User: The target is CutA, a divalent-cation tolerance protein from Novosphingobium sp. PC22D: MIWAPFPDIDSASRAVTWMLEHELAACGNIVSGVRSLFVWKGQTQSADEVVAVLKTNGDLLAAAVDRLAELHPYEDPAVVGWRCDAAAPATRAWLAALGT

The starting minibinder is: NKEGDKLFMAVILPDASNKENAAILSDALTDYRDALNRQYGEGSFRPEIEEKDGELTITIYRV

Computed backbone of the complex, before any changes:
Amino acid sequence: MIWAPFPDIDSASRAVTWMLEHELAACGNIVSGVRSLFVWKGQTQSADEVVAVLKTNGDLLAAAVDRLAELHPYEDPAVVGWRCDAAAPATRAWLAALGT
Amino acid sequence: NKEGDKLFMAVILPDASNKENAAILSDALTDYRDALNRQYGEGSFRPEIEEKDGELTITIYRV
């Protein structure tokens, strides 16, 4: 699973569409109207964001995160990815077929 | 739960009336917290999910 905050819906949509077209992700949800809070250099910061949540398989996870970070409009984007411990058998099969 | 837990991150959805969007964010961040605990040790991160006045707040604390 990949979590990627974007500054606006247009940048999120372009990046997610590119990832789907190039088979680096099987799906992506885009949620607008989000405010994020984070700590940077001891200071709490906030930003208004659009969050993309993407699903891919474990074999593609590192490449998908790297490519999504390259597509991102920020120089140092907060793109994170992690492996799911479990998925339903049909979901695992669907994700495993990605890029084949 | 205890005072002294450090803010790691928080996400606020000011309009939580869209239940699909609320579920996407809460499920994703709960899964992220579980992944952080697998990496850093069980009990390292604590989630807090609060809905108040139609606003959803999802917070992850480092314990």

How does it sit?

Reply: All structures and binding effects here are computed, not measured. The binder's first strand pairs with a target strand, A10 and I12 making backbone hydrogen bonds to target L37 and R35. Its second helix covers a hydrophobic patch: I24, L25 and A28 lie over target W3, V31 and V53, and Y32 meets target V80 and W82. Binder R38 forms a salt bridge with target D85. This design is our first reference.

User: Is the variant with M9N, A10Y and Y32V predicted to bind better?

Reply: No, far worse, with no reliable pose. A10Y puts a bulky ring on the pairing strand, and Y32V removes one from target V80 and W82. Either could matter.

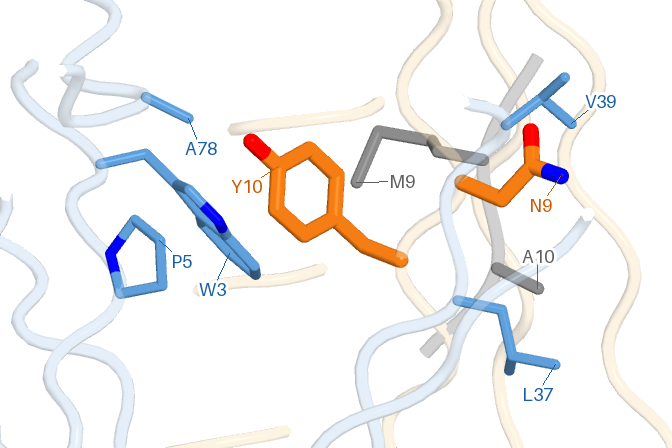
A10Y and M9N near target W3 and L37, with old side chains gray, new ones orange and target residues blue. The close-ups each come from a single predicted structure, whose polar contacts are dashed; only those that persist from model to model count as bonds in the text.

User: What affinity change is expected from L13W and A28Q?

Reply: A large decrease, and the placement becomes uncertain. Strand residue L13 only grazes the target, but A28 nestles against target W3 and V53, where glutamine may not fit.

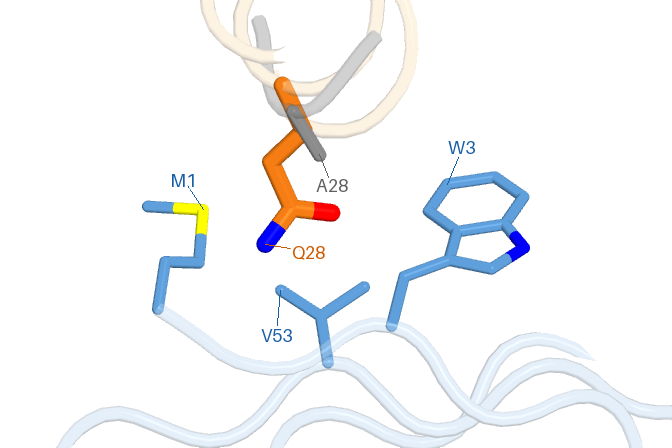
A28Q, overlaid on the earlier pose, with target M1, W3 and V53.

User: Is L13M with A28H predicted to be stronger than the reference?

Reply: No, much weaker, again without a dependable pose. Histidine may also crowd the alanine's site, though L13M could contribute.

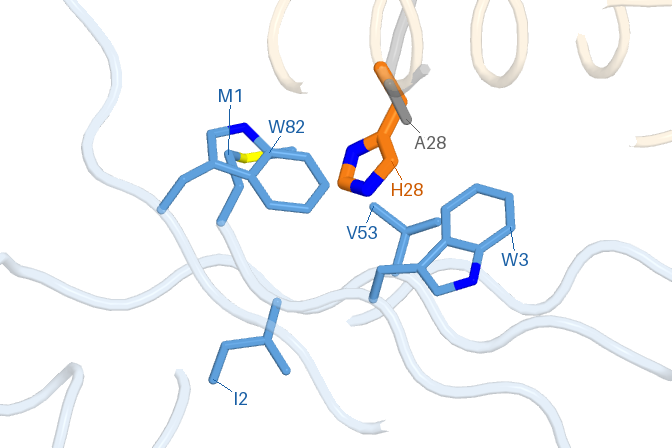
A28H with target W3, V53 and W82.

User: Do P14L and D31S make a better predicted binder?

Reply: Yes, and this becomes the reference. Loop residue P14 only brushes target G33. Leucine, which has the backbone NH that proline lacks, hydrogen-bonds to that residue's backbone and packs against it and target R35. On the helix, S31 keeps aspartate's contact with target W82 and adds a hydrogen bond. Either change may explain the gain.

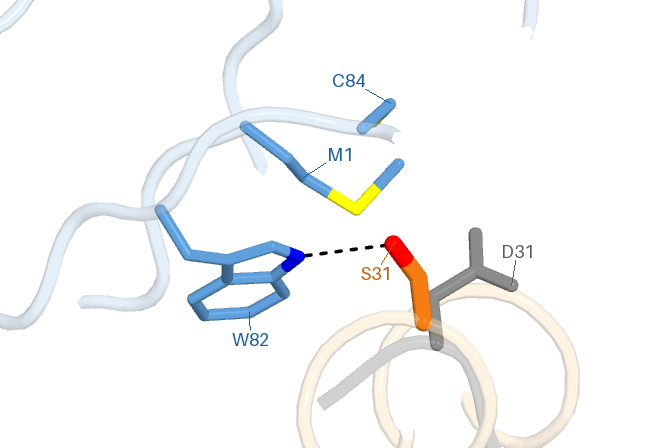
D31S with target M1, W82 and C84.

User: How should affinity respond to A10K, L29A and Y32W?

Reply: No change to speak of is expected, so the reference stays. K10 keeps the pairing with target L37. A29 largely lets go of target W3 while W32 reaches it, perhaps an even trade.

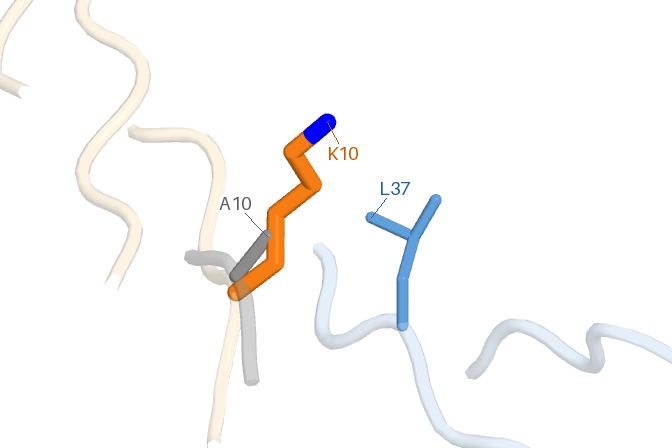
A10K beside target L37.

User: Are Y32E and R38Y predicted to strengthen binding?

Reply: No, they weaken it greatly, and no clear pose emerges. Y32E puts charge against hydrophobic target V80 and W82, while R38Y removes the partner for target D85.

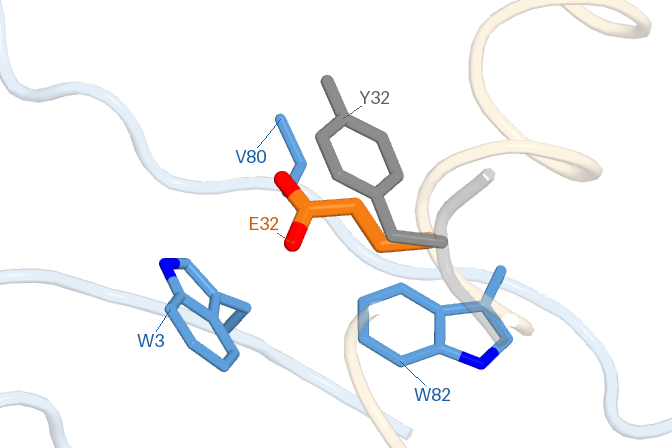
Y32E with target W3, V80 and W82.

User: Is the M9V, L13F and S31P variant predicted to be better?

Reply: No, far worse, with no trustworthy placement. Strand residues M9 and L13 make only glancing contact. Proline cannot make serine's hydrogen bond to target W82 and may distort the helix.

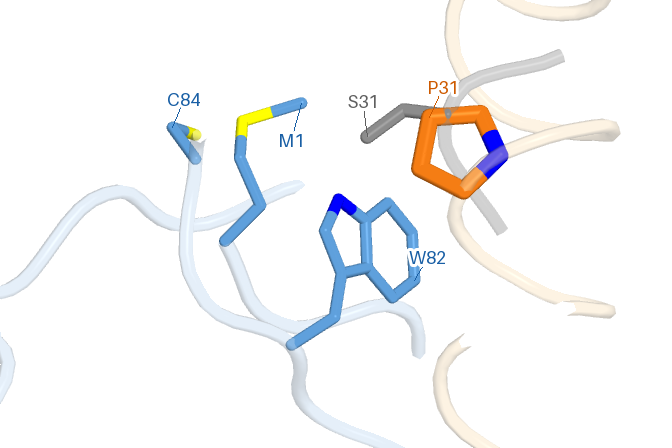
S31P with target M1, W82 and C84.

User: What is the expected effect of I24L, A28L and Y32F?

Reply: A large drop in affinity. F32 keeps tyrosine's contacts and L28 adds target M1, but L24 loses target V31 and V53, and S31 stops packing on target W82. Extra bulk at 28 may prop the helix away.

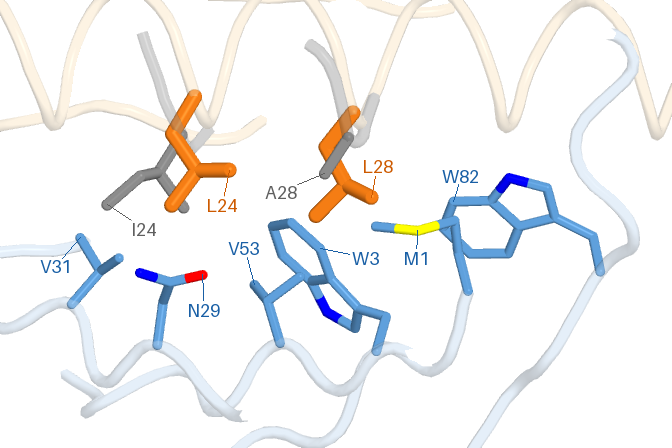
A28L and I24L with target M1, W3, N29, V31 and V53.

User: Is A10L with Y32F stronger in the predictions?

Reply: No, much weaker, with an unresolved pose. Y32F removes just a hydroxyl, and A10L enlarges the residue facing target L37. Lysine is tolerated there, so size alone cannot explain this.

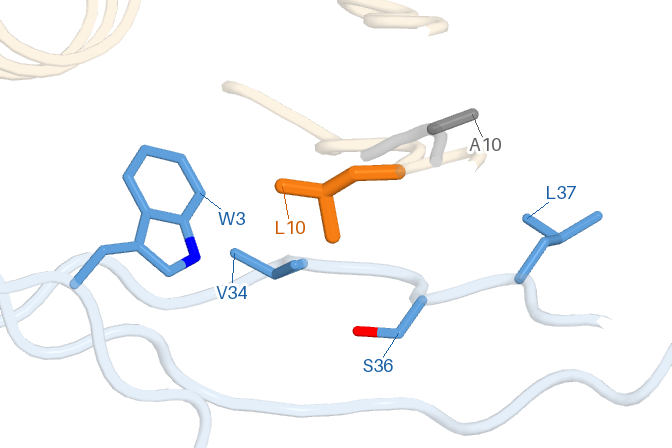
A10L with target W3, S36 and L37.

User: Are N1G, L29A and Y32W predicted to improve on the reference?

Reply: Yes, and this variant replaces it. As A29 recedes from target W3, the broader ring of W32 spans target W3, V80 and W82. Binder M9 gains target W3, V11 gains target V34, and L25 gains target V51. Position 1 makes no lasting contact, so the interface does not clearly explain why the same helix changes only break even alongside A10K.

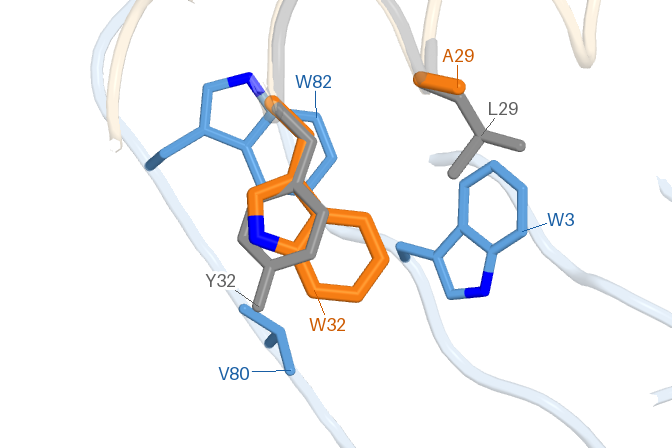
Y32W and L29A with target W3, V80 and W82.

User: What should V11T, L13M and A29L do to affinity?

Reply: A large decrease is expected. L29 regains target W3, but the strand slips by one residue: T11 and M13 now pair with target L37 and R35, in place of A10 and I12. Losing valine's hydrophobic grip on target W3 and V34 may permit the slip.

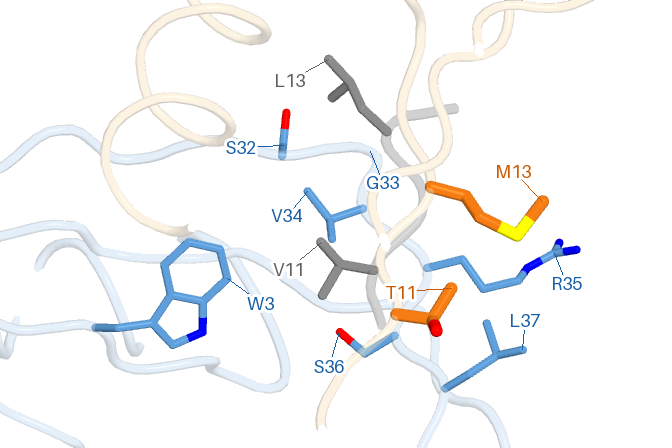
V11T and L13M with target W3, V34, R35 and L37.

User: Is M9E with A28E modelled as stronger?

Reply: No, far weaker, with no convincing pose. Both replace nonpolar side chains touching target W3 with charges, which are probably costly to bury.

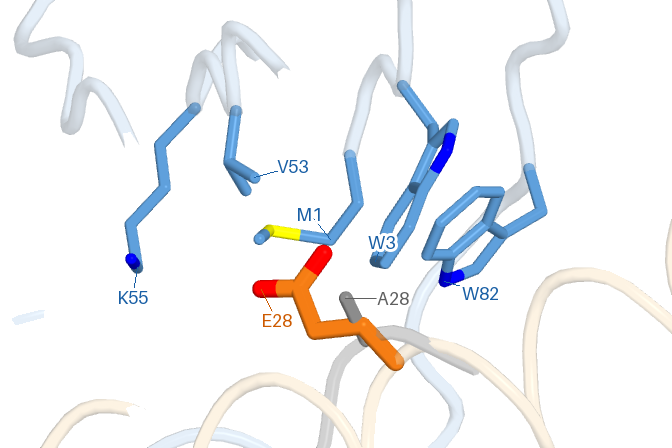
A28E with target W3, V53 and K55.

User: Is N21G with A28E predicted to be better?

Reply: No, far worse. E28 reaches target M1 and forms a salt bridge with target K55, but remains against hydrophobic target W3 and V53, likely a poor setting. G21 also gives up most of asparagine's contact with target V31.

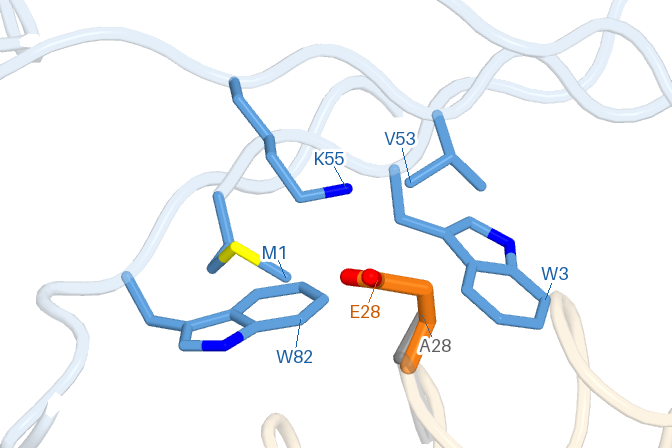
A28E with target M1, W3, V53 and K55.

User: What affinity change is expected from A10K and D34R?

Reply: Essentially none, and neither is kept. K10 preserves alanine's contacts. On the helix, D34R removes a like charge near target D85, but the arginine scarcely reaches that residue.

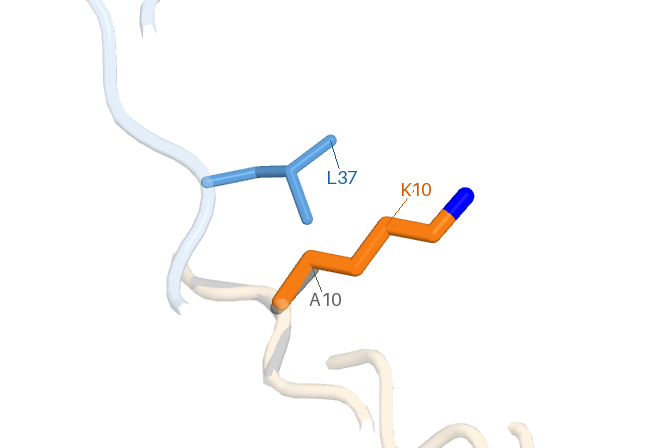
A10K next to target L37.

User: Do A10L, I12L and L25E give stronger predicted binding?

Reply: No, much weaker, and the pose is uncertain. Both residues pairing with target L37 and R35 change, and L25E puts charge among target W3, V31 and V51, a plausible cause.

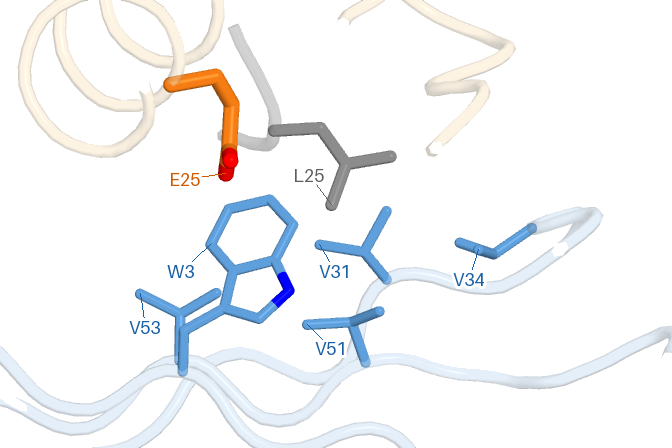
L25E with target W3, V31 and V51.

User: Is the L25I, W32L and D34R variant predicted to be better?

Reply: No, worse. I25 retains leucine's contacts and R34 again just skims target D85. L32 keeps target W82 but loses target W3 and V80, suggesting that tryptophan's breadth matters.

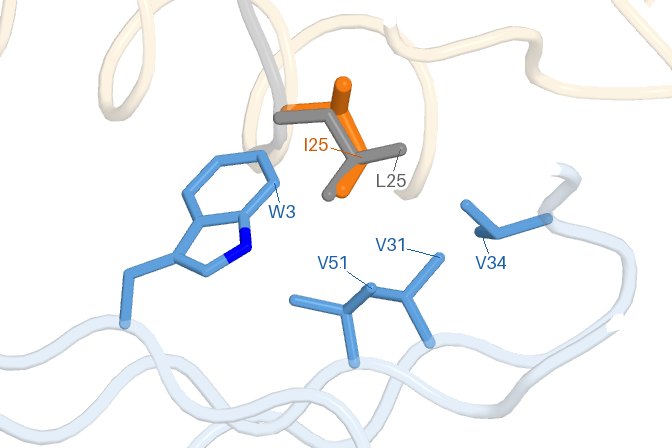
L25I with target W3, V31 and V51.

User: How is affinity expected to move with I12E and A29G?

Reply: It decreases. E12 keeps the backbone pairing and adds packing and a salt bridge with target R35, while G29, like alanine, hardly meets target W3. The contacts do not explain the loss, though glycine may loosen the helix.

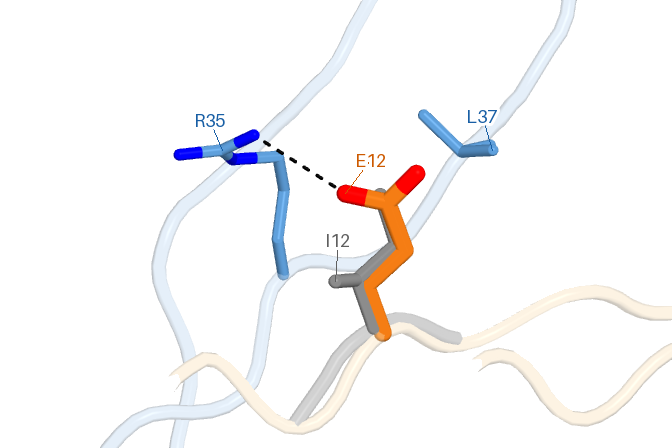
I12E with target R35 and L37.

User: Are A10K, P47I and E50S predicted to beat the reference?

Reply: Yes, this variant is stronger and becomes the reference. K10 keeps the same contacts with target L37, and positions 47 and 50, on the second strand, make no persistent ones. Replacing proline might steady that strand, but the interface offers no explanation.

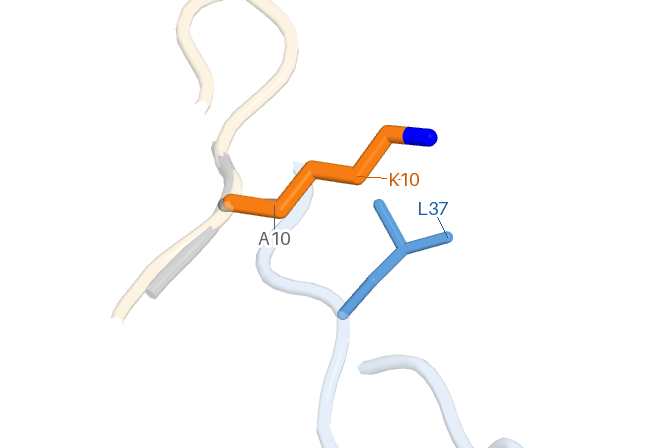
A10K against target L37.

User: Do L7W, M9V and R38E make a better predicted binder?

Reply: No, a worse one. In a loop, W7 turns a slight touch into packing on target L37, F38 and V39. However, V9 loses target W3, and E38 exchanges the salt bridge with target D85 and a hydrogen bond to target R83's backbone for likely repulsion.

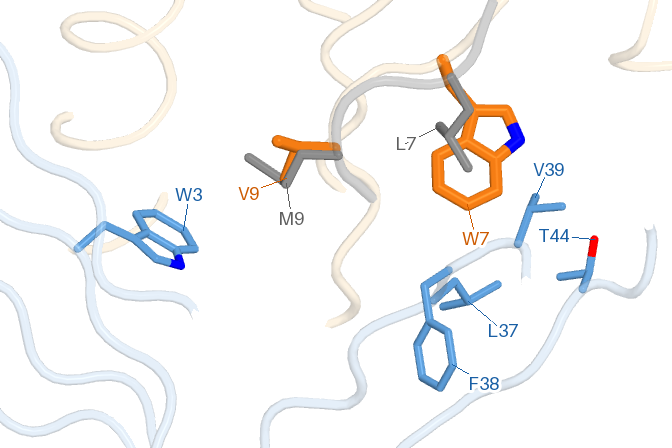
L7W and M9V with target W3, L37, F38 and V39.

User: Which design is best overall?

Reply: The one carrying N1G, A10K, P14L, L29A, D31S, Y32W, P47I and E50S. It is predicted to bind far better than the start, with a confidently modelled interface: GKEGDKLFMKVILLDASNKENAAILSDAATSWRDALNRQYGEGSFRIEISEKDGELTITIYRV

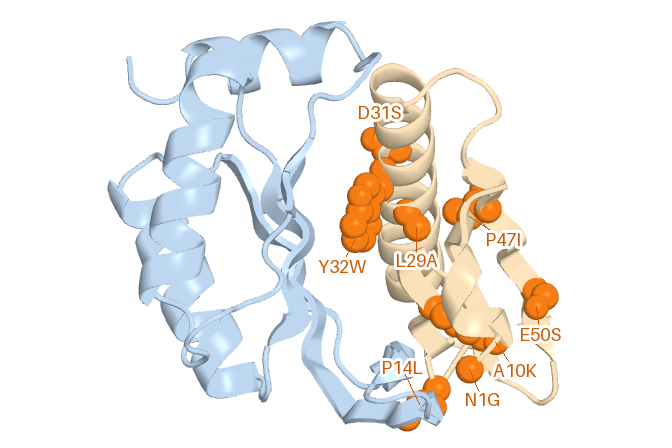
The final complex, target pale blue and binder pale orange, with changed side chains as orange spheres.

User: What does this target want from a binder?

Reply: The predictions favor a strand paired in register with target L37, R35 and G33 through binder positions 10, 12 and 14, with nonpolar M9 and V11 against target W3. On the helix, they favor hydrophobic I24 and L25, a small A28, a serine at 31 bonding to target W82, a broad tryptophan at 32, and arginine at 38 facing target D85.

They disfavor anything larger than alanine at 28, charge in the hydrophobic patch, proline or glycine within the helix, and leucine or tyrosine at 10. Added salt bridges do not guarantee a gain. Because every variant combines changes, each preference remains an inference.